Engineer: The target is the enamine deaminase RidA from Kordiimonas: MKQVLKTMCLAGLVAGVPGAAMAESARDRADVIVPERWKNTYENWHFAPAVKIDGRIYLSGAVATPIDGDAVAGYHRVWQRIEEILRASGASLDDIVEMTTFHTDLQAQLPDFMAVKDDYIRAPYPAWTAIGITELATPAGIAEVKVVAHVSDVVPAQ

The starting binder is a nanobody, numbered sequentially along its chain: EVQLVESGGGLVKPGGSLRLSCAASGFTFSERSMFWFRQAPGKEREFVSAISLFGRPSYADSVKGRFTISRDNAKNSLYLQMNSLRAEDTAVYYCVTDDTAIPAGPVYWGQGTLVTVSS

This is the structural model for those sequences.
């Protein structure tokens, strides 16, 4: 539970004080997670790798692109990227509660996607929606993986 | 500049073992996922194994249980222990990494090391 600025949320309705107004938005109160290697992308493409608020972690979609035409390598890449962002958010793959996956050729691609996913996602399984789509914003992309994770506000014992 | 140099290839009989190494330089090795790919004669390059920056290994189905990927971040080195080798494992093996901070970031390849499995 993030307790920073609770009192400022009420005060942030003061007209003509831009800083106070900005302090009351959900993203102003959230932890916007930008690992160092993602800083340039965040600043130039204006999306966050993850946004964490009240124990919920919303990741931007991660696009699977093949390596030298190899889709399986592309799927491993995307899960490794998701794990990196989750760990930077204070979470792990086991904290994923929901995933939505978008596939450019679902019927042909799903068996390999599922096989790779099972290397990273173990029981109890998250909610999952998988759909076929025409194209992704990244032209070389074959799938995009959108996940939401949830962690307790209680810091685990070290 | 990113440099990846494979070594340890050679001729081995079916059922034998071989250990490949990849020396990496020009980037922070401990912050990158690493891959092994291979290319058999007349075929496209294919995925063999990956290891995350956290040490999580993954394998193509064709090599699971026979190959073991590992990394030594202190030595900037990637390894592939290949056991129970088969004729179909004959290929040039490549060490691979990418710049994963951006979607579809550049992919870097080593020059490769030849593994021949023959009677």
């Amino acid at each position: 539970m993030k307790q920073v600025l609770k009192t400022m949320c009420l005060a942030g309705l003061v007209a003509g004080v831009p800083g106070a107004a900005m302090a009351e938005s959900a993203r102003d109160r959230a932890d916007v997670i930008v690992p160092e290697r993602w800083k340039n992308t965040y600043e130039n493409w204006h999306f966050a790798p993850a946004v964490k608020i009240d124990g919920r972690i919303y990741l931007s979609g991660a696009v699977a692109t093949p390596i030298d035409g190899d889709a399986v390598a592309g799927y491993h890449r995307v899960w490794q990227r998701i794990e990196e962002i989750l760990r930077a958010s204070g979470a792990s793959l086991d904290d994923i509660v929901e995933m939505t996956t978008f596939h450019t050729d679902l019927q042909a691609q799903l068996p390999d996607f599922m096989a790779v996913k099972d290397d990273y996602i173990r029981a109890p399984y998250p909610a999952w929606t998988a759909i076929g789509i025409t194209e992704l914003a990244t032209p070389a992309g074959i799938a995009e993986v959108k996940v939401v994770a949830h962690v307790s506000d209680v810091v685990p014992a070290q | 500049e990113v440099q990846l140099v494979e070594s340890g290839g050679g001729l081995v009989k079916p059922g034998g073992s071989l250990r490949l190494s990849c020396a990496a330089s020009g980037f922070t090795f401990s912050e990158r996922s690493m891959f092994w790919f291979r290319q058999a004669p007349g075929k496209e390059r294919e995925f063999v194994s990956a290891i995350s920056l956290f040490g999580r290994p993954s394998y193509a189905d064709s090599v699971k249980g026979r190959f073991t990927i590992s990394r030594d971040n202190a030595k900037n080195s990637l390894y592939l222990q290949m056991n129970s080798l088969r004729a179909e494992d004959t290929a040039v093996y490549y060490c691979v990494t990418d710049d994963t901070a951006i979607p579809a970031g550049p992919v870097y390849w080593g020059q490769g090391t030849l593994v021949t499995v023959s009677s």

Analyst: All structures and binding changes here are computed predictions, not measurements.

Engineer: Is the binder swap D98R worth pursuing for binding?

Analyst: No, it is predicted to bind far worse. In CDR3, D98 forms a salt bridge with the target's R77. Arginine would put two positive charges together, which may explain why this candidate cannot be placed reliably on the target.

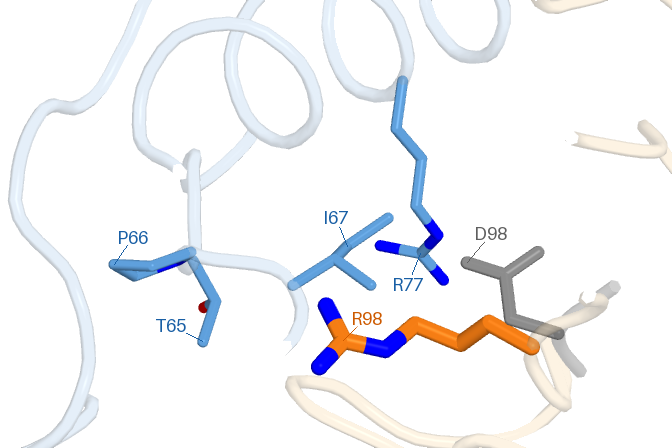
D98R is shown near target I67 and R77, with the old side chain gray, the new one orange and target residues blue. These views use one predicted model apiece and draw its polar contacts as dashes; the text goes by what most predictions agree on, which may be fewer bonds.

Engineer: Does Y59S make a stronger or weaker binder than the baseline?

Analyst: Neither; predicted binding is about the same, so the baseline stays. Neither residue at this CDR2 position holds a steady target contact, though the neighbouring S58 stops resting against target H76.

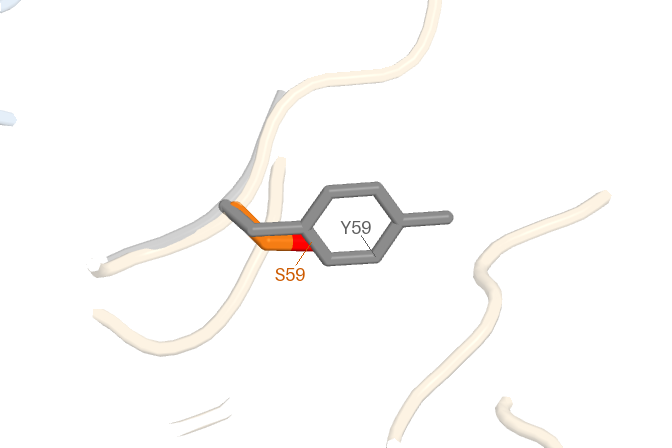
Y59S is shown with no target residue close enough to draw.

Engineer: Does S58Q disrupt association with the target?

Analyst: Yes, modelled association weakens. In CDR2, S58 hydrogen-bonds to target H76. Glutamine still touches H76 but bonds to target Q80 and Y120 instead, so extra hydrogen bonds need not mean a better fit.

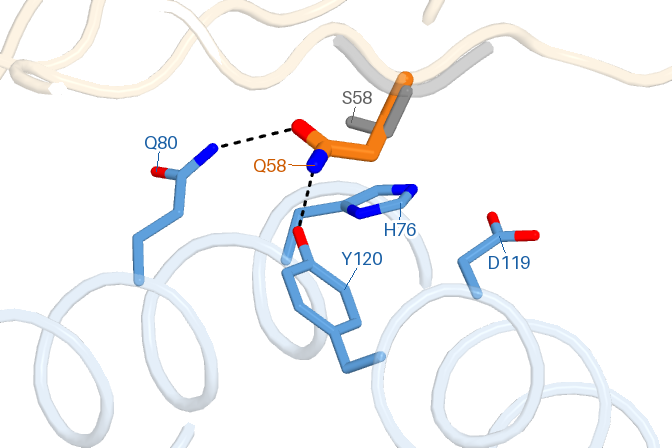
S58Q is shown with target H76, Q80, D119 and Y120.

Engineer: Is A101I worse at binding than the baseline?

Analyst: No, it is predicted to be about equivalent and is not kept. Both CDR3 side chains lie against target R37 and W38, while a backbone hydrogen bond moves from target T41 to R81. The added bulk seems to offer no net benefit.

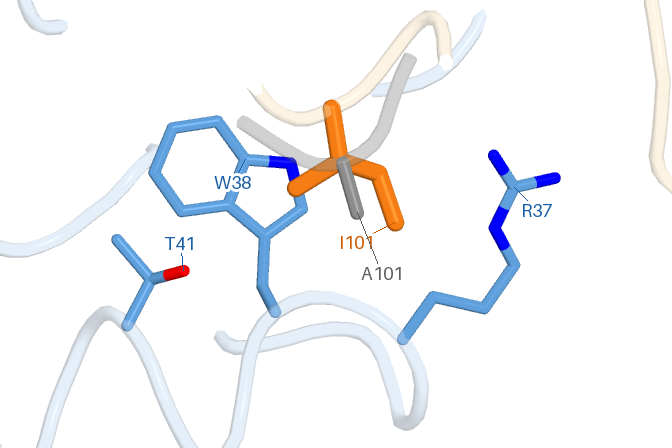
A101I is shown with target R37, W38 and T41.

Engineer: Does T100N lose or gain affinity?

Analyst: It gains predicted affinity and becomes the baseline. Like threonine, this CDR3 asparagine hydrogen-bonds to target R37 and makes a backbone bond with R81, so the contacts do not explain the gain.

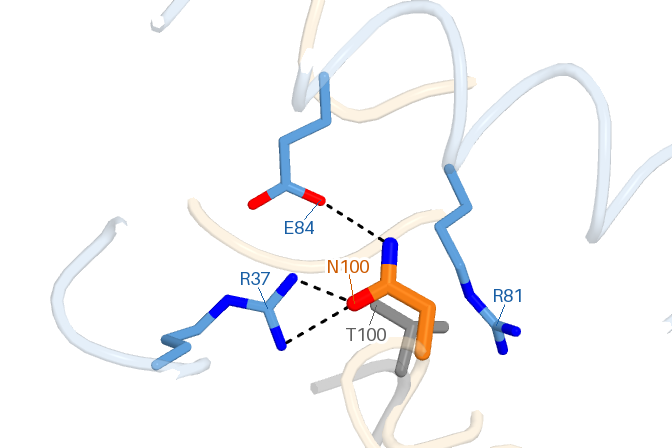
T100N is shown with target R37, R81 and E84.

Engineer: Is F54L worth pursuing?

Analyst: No, it is expected to bind worse. The CDR2 phenylalanine lies across E83, E84 and R87 on a target helix. Leucine loses E84, suggesting that it covers this surface less well than the broad ring.

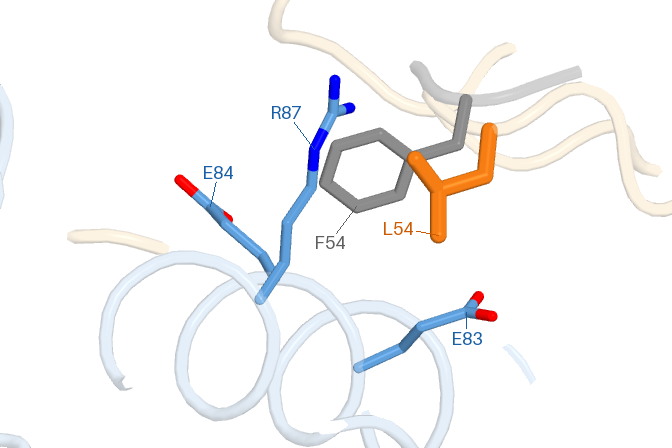
F54L is shown with target E83, E84 and R87.

Engineer: Which describes P103D, a stronger binder or a weaker one?

Analyst: A stronger one in the prediction, and it is carried forward. The CDR3 proline offers only a backbone hydrogen bond with target T65. Aspartate keeps that and gains several target contacts: a salt bridge with R81, a hydrogen bond to T138, a backbone bond with R77 and packing against V63 and T138. Pairing its negative charge with R81 plausibly helps.

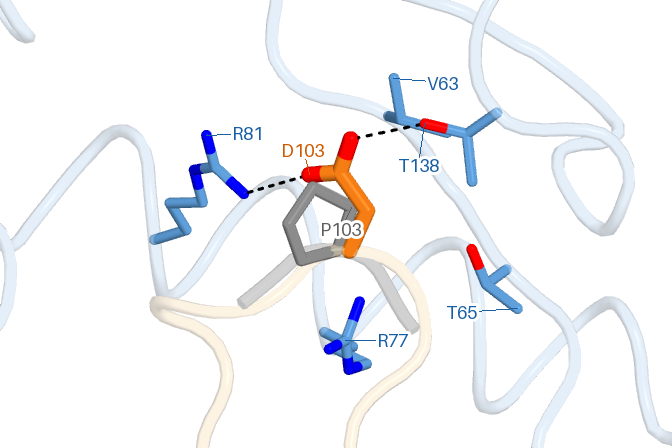
P103D is shown with target V63, T65, R77, R81 and T138.

Engineer: Does Y59K disrupt association?

Analyst: Yes, computed association is weaker. Lysine, like tyrosine and serine here, has no lasting contact with the target, so the cause is unclear.

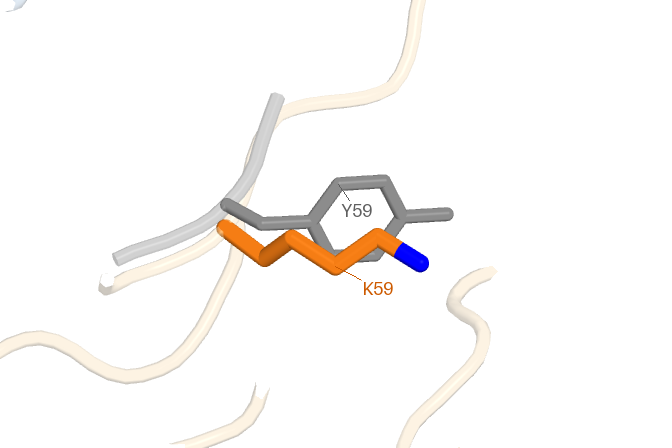
Y59K is shown with no target residue near enough to draw.

Engineer: Is the N100Y candidate worse than the baseline?

Analyst: Yes, predicted binding is worse. Tyrosine leans on target R77 and R81 and bonds to the backbone of V63, but gives up the hydrogen bond to R37. Binder D99 also loses its salt bridge with R37, and binder A101 leaves target W38. The large ring probably unsettles the surrounding loop.

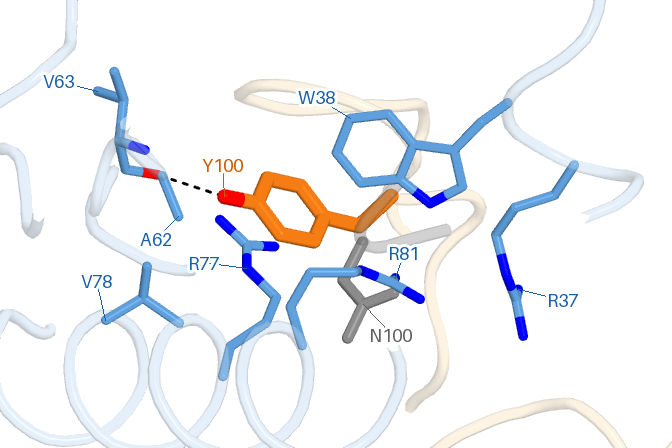
N100Y is shown with target R37, W38, V63, R77 and R81.

Engineer: Does affinity rise or fall with F54V?

Analyst: Predicted affinity falls sharply. Like leucine, valine keeps target E83 and R87 but loses E84. Those contacts do not explain the larger drop, though the shorter side chain may cover even less of the helix.

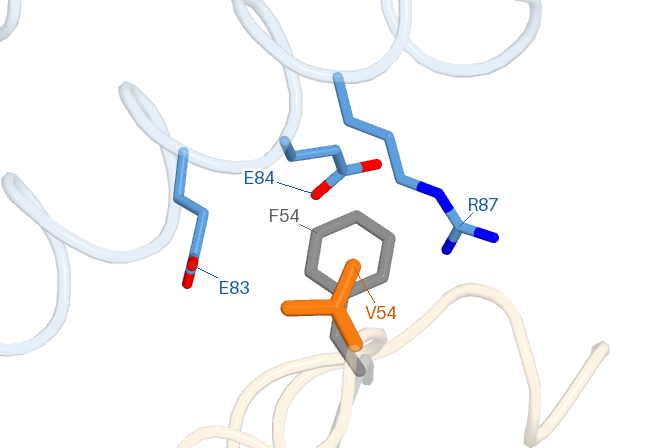
F54V is shown with target E83, E84 and R87.

Engineer: Is R56E a swap worth pursuing?

Analyst: No, modelled binding is far worse. In CDR2, R56 pairs with target E83 and rests on Y120, despite the target's positive R87 nearby. Glutamate pairs with R87 instead, but faces the negative E83 and loses Y120, apparently a poor trade.

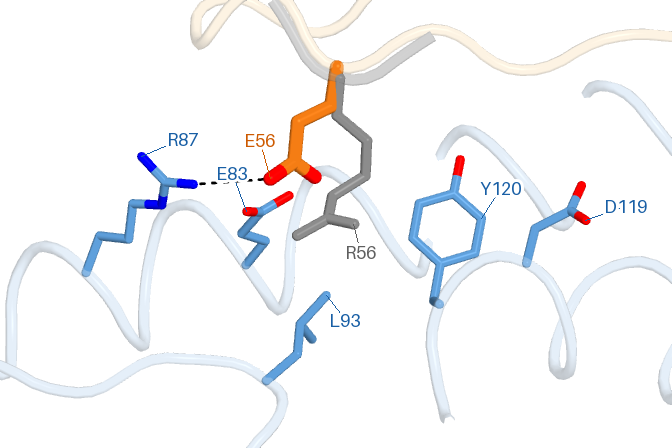
R56E is shown with target E83, R87 and Y120.

Engineer: Do S33N and S58V together make a stronger or weaker binder?

Analyst: A stronger one, as predicted, and both join the baseline. In CDR1, N33 keeps serine's hydrogen bond to target Q80 and adds packing against it. V58 gives up the hydrogen bond to target H76 but nestles against H76, D119 and Y120. Closer packing may be the reason, though neither swap can be credited alone.

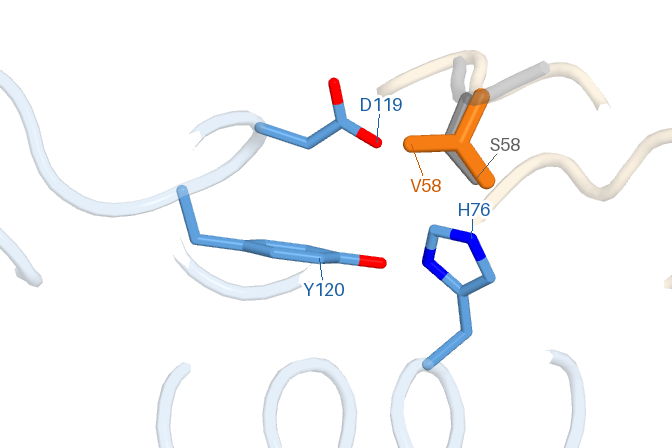
S58V is shown with target H76, D119 and Y120.

Engineer: Does D103H disrupt association?

Analyst: Yes, it is predicted to weaken. Histidine touches target A62 and V63 and hydrogen-bonds to R81, but the salt bridge and the contacts with target T138 disappear. That supports a role for the negative charge.

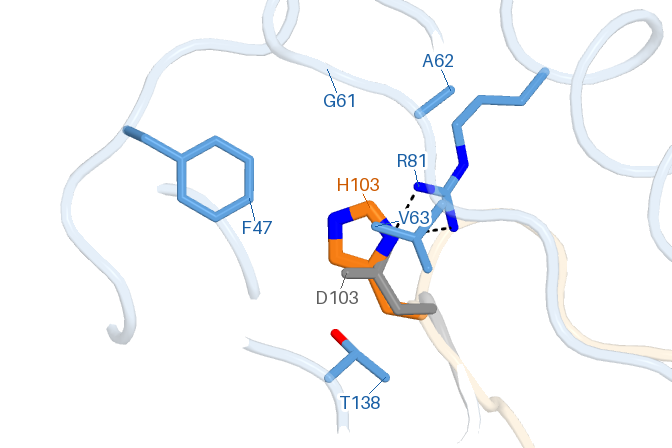
D103H is shown with target A62, V63, R81 and T138.

Engineer: Is D98K worse at binding than the baseline?

Analyst: Yes, far worse in the prediction, with no dependable bound arrangement. Lysine removes the acid that pairs with target R77 and, like arginine, probably repels it.

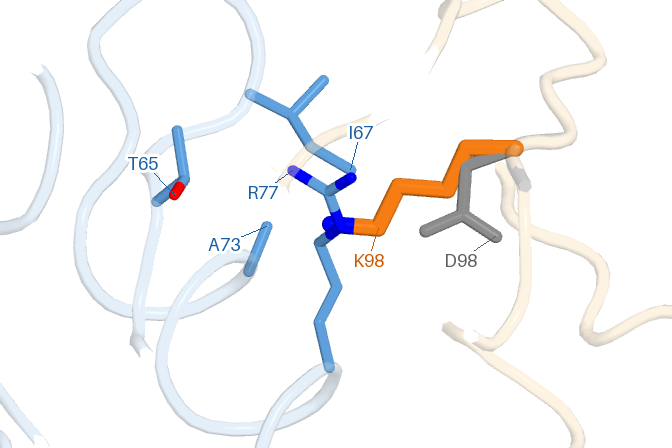
D98K is laid onto the earlier design's pose, with target T65, I67, A73 and R77.

Engineer: Does the candidate with N33A and A104G lose or gain affinity?

Analyst: It loses predicted affinity. A33 drops the hydrogen bond to target Q80 and only grazes it, although binder S52 regains contact there. In CDR3, A104 brushes target T65 and T138, and glycine brushes only T65. The lost bond or a looser loop could be responsible; the two swaps cannot be separated.

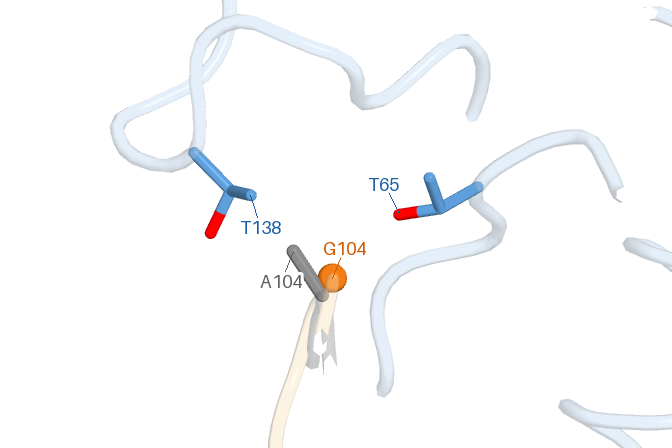
A104G is shown with target T65 and T138.

Engineer: Which candidate is best overall?

Analyst: The one carrying S33N, S58V, T100N and P103D, predicted to bind far better than the start, with a confidently modelled interface: EVQLVESGGGLVKPGGSLRLSCAASGFTFSERNMFWFRQAPGKEREFVSAISLFGRPVYADSVKGRFTISRDNAKNSLYLQMNSLRAEDTAVYYCVTDDNAIDAGPVYWGQGTLVTVSS

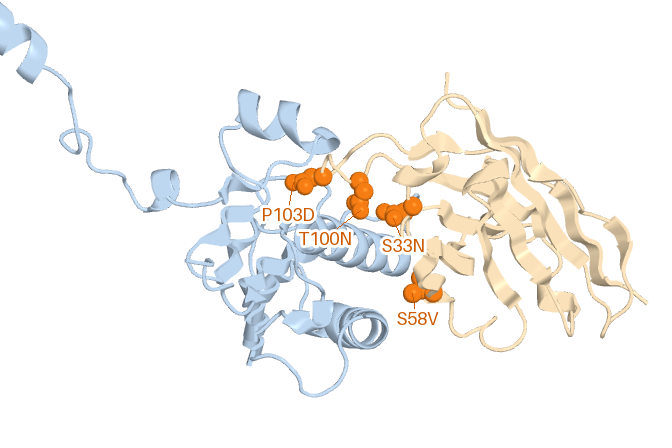
The final complex shows the target in pale blue and the binder in pale orange, with side chains that differ from the start as orange spheres.

Engineer: What does this target want from a binder?

Analyst: The predictions favor an acidic CDR3 facing the target's arginines: binder D98 with R77, D103 with R81 and the untested D99 with R37. At binder position 100, asparagine is preferred to threonine or tyrosine. In CDR2, they favor aromatic F54 across the target helix and positive R56 beside target E83. As a pair, polar N33 at target Q80 and compact V58 against target H76 and Y120 also do well.

Binder F35, F37, F47 and W109 cover the target's I67 to R77 stretch, and binder R45 pairs with target D68, though no swap probes them. The predictions argue most strongly against a positive charge at binder position 98, an acid at 56 and a small side chain at 54, and also against glutamine at 58, lysine at 59 and histidine at 103.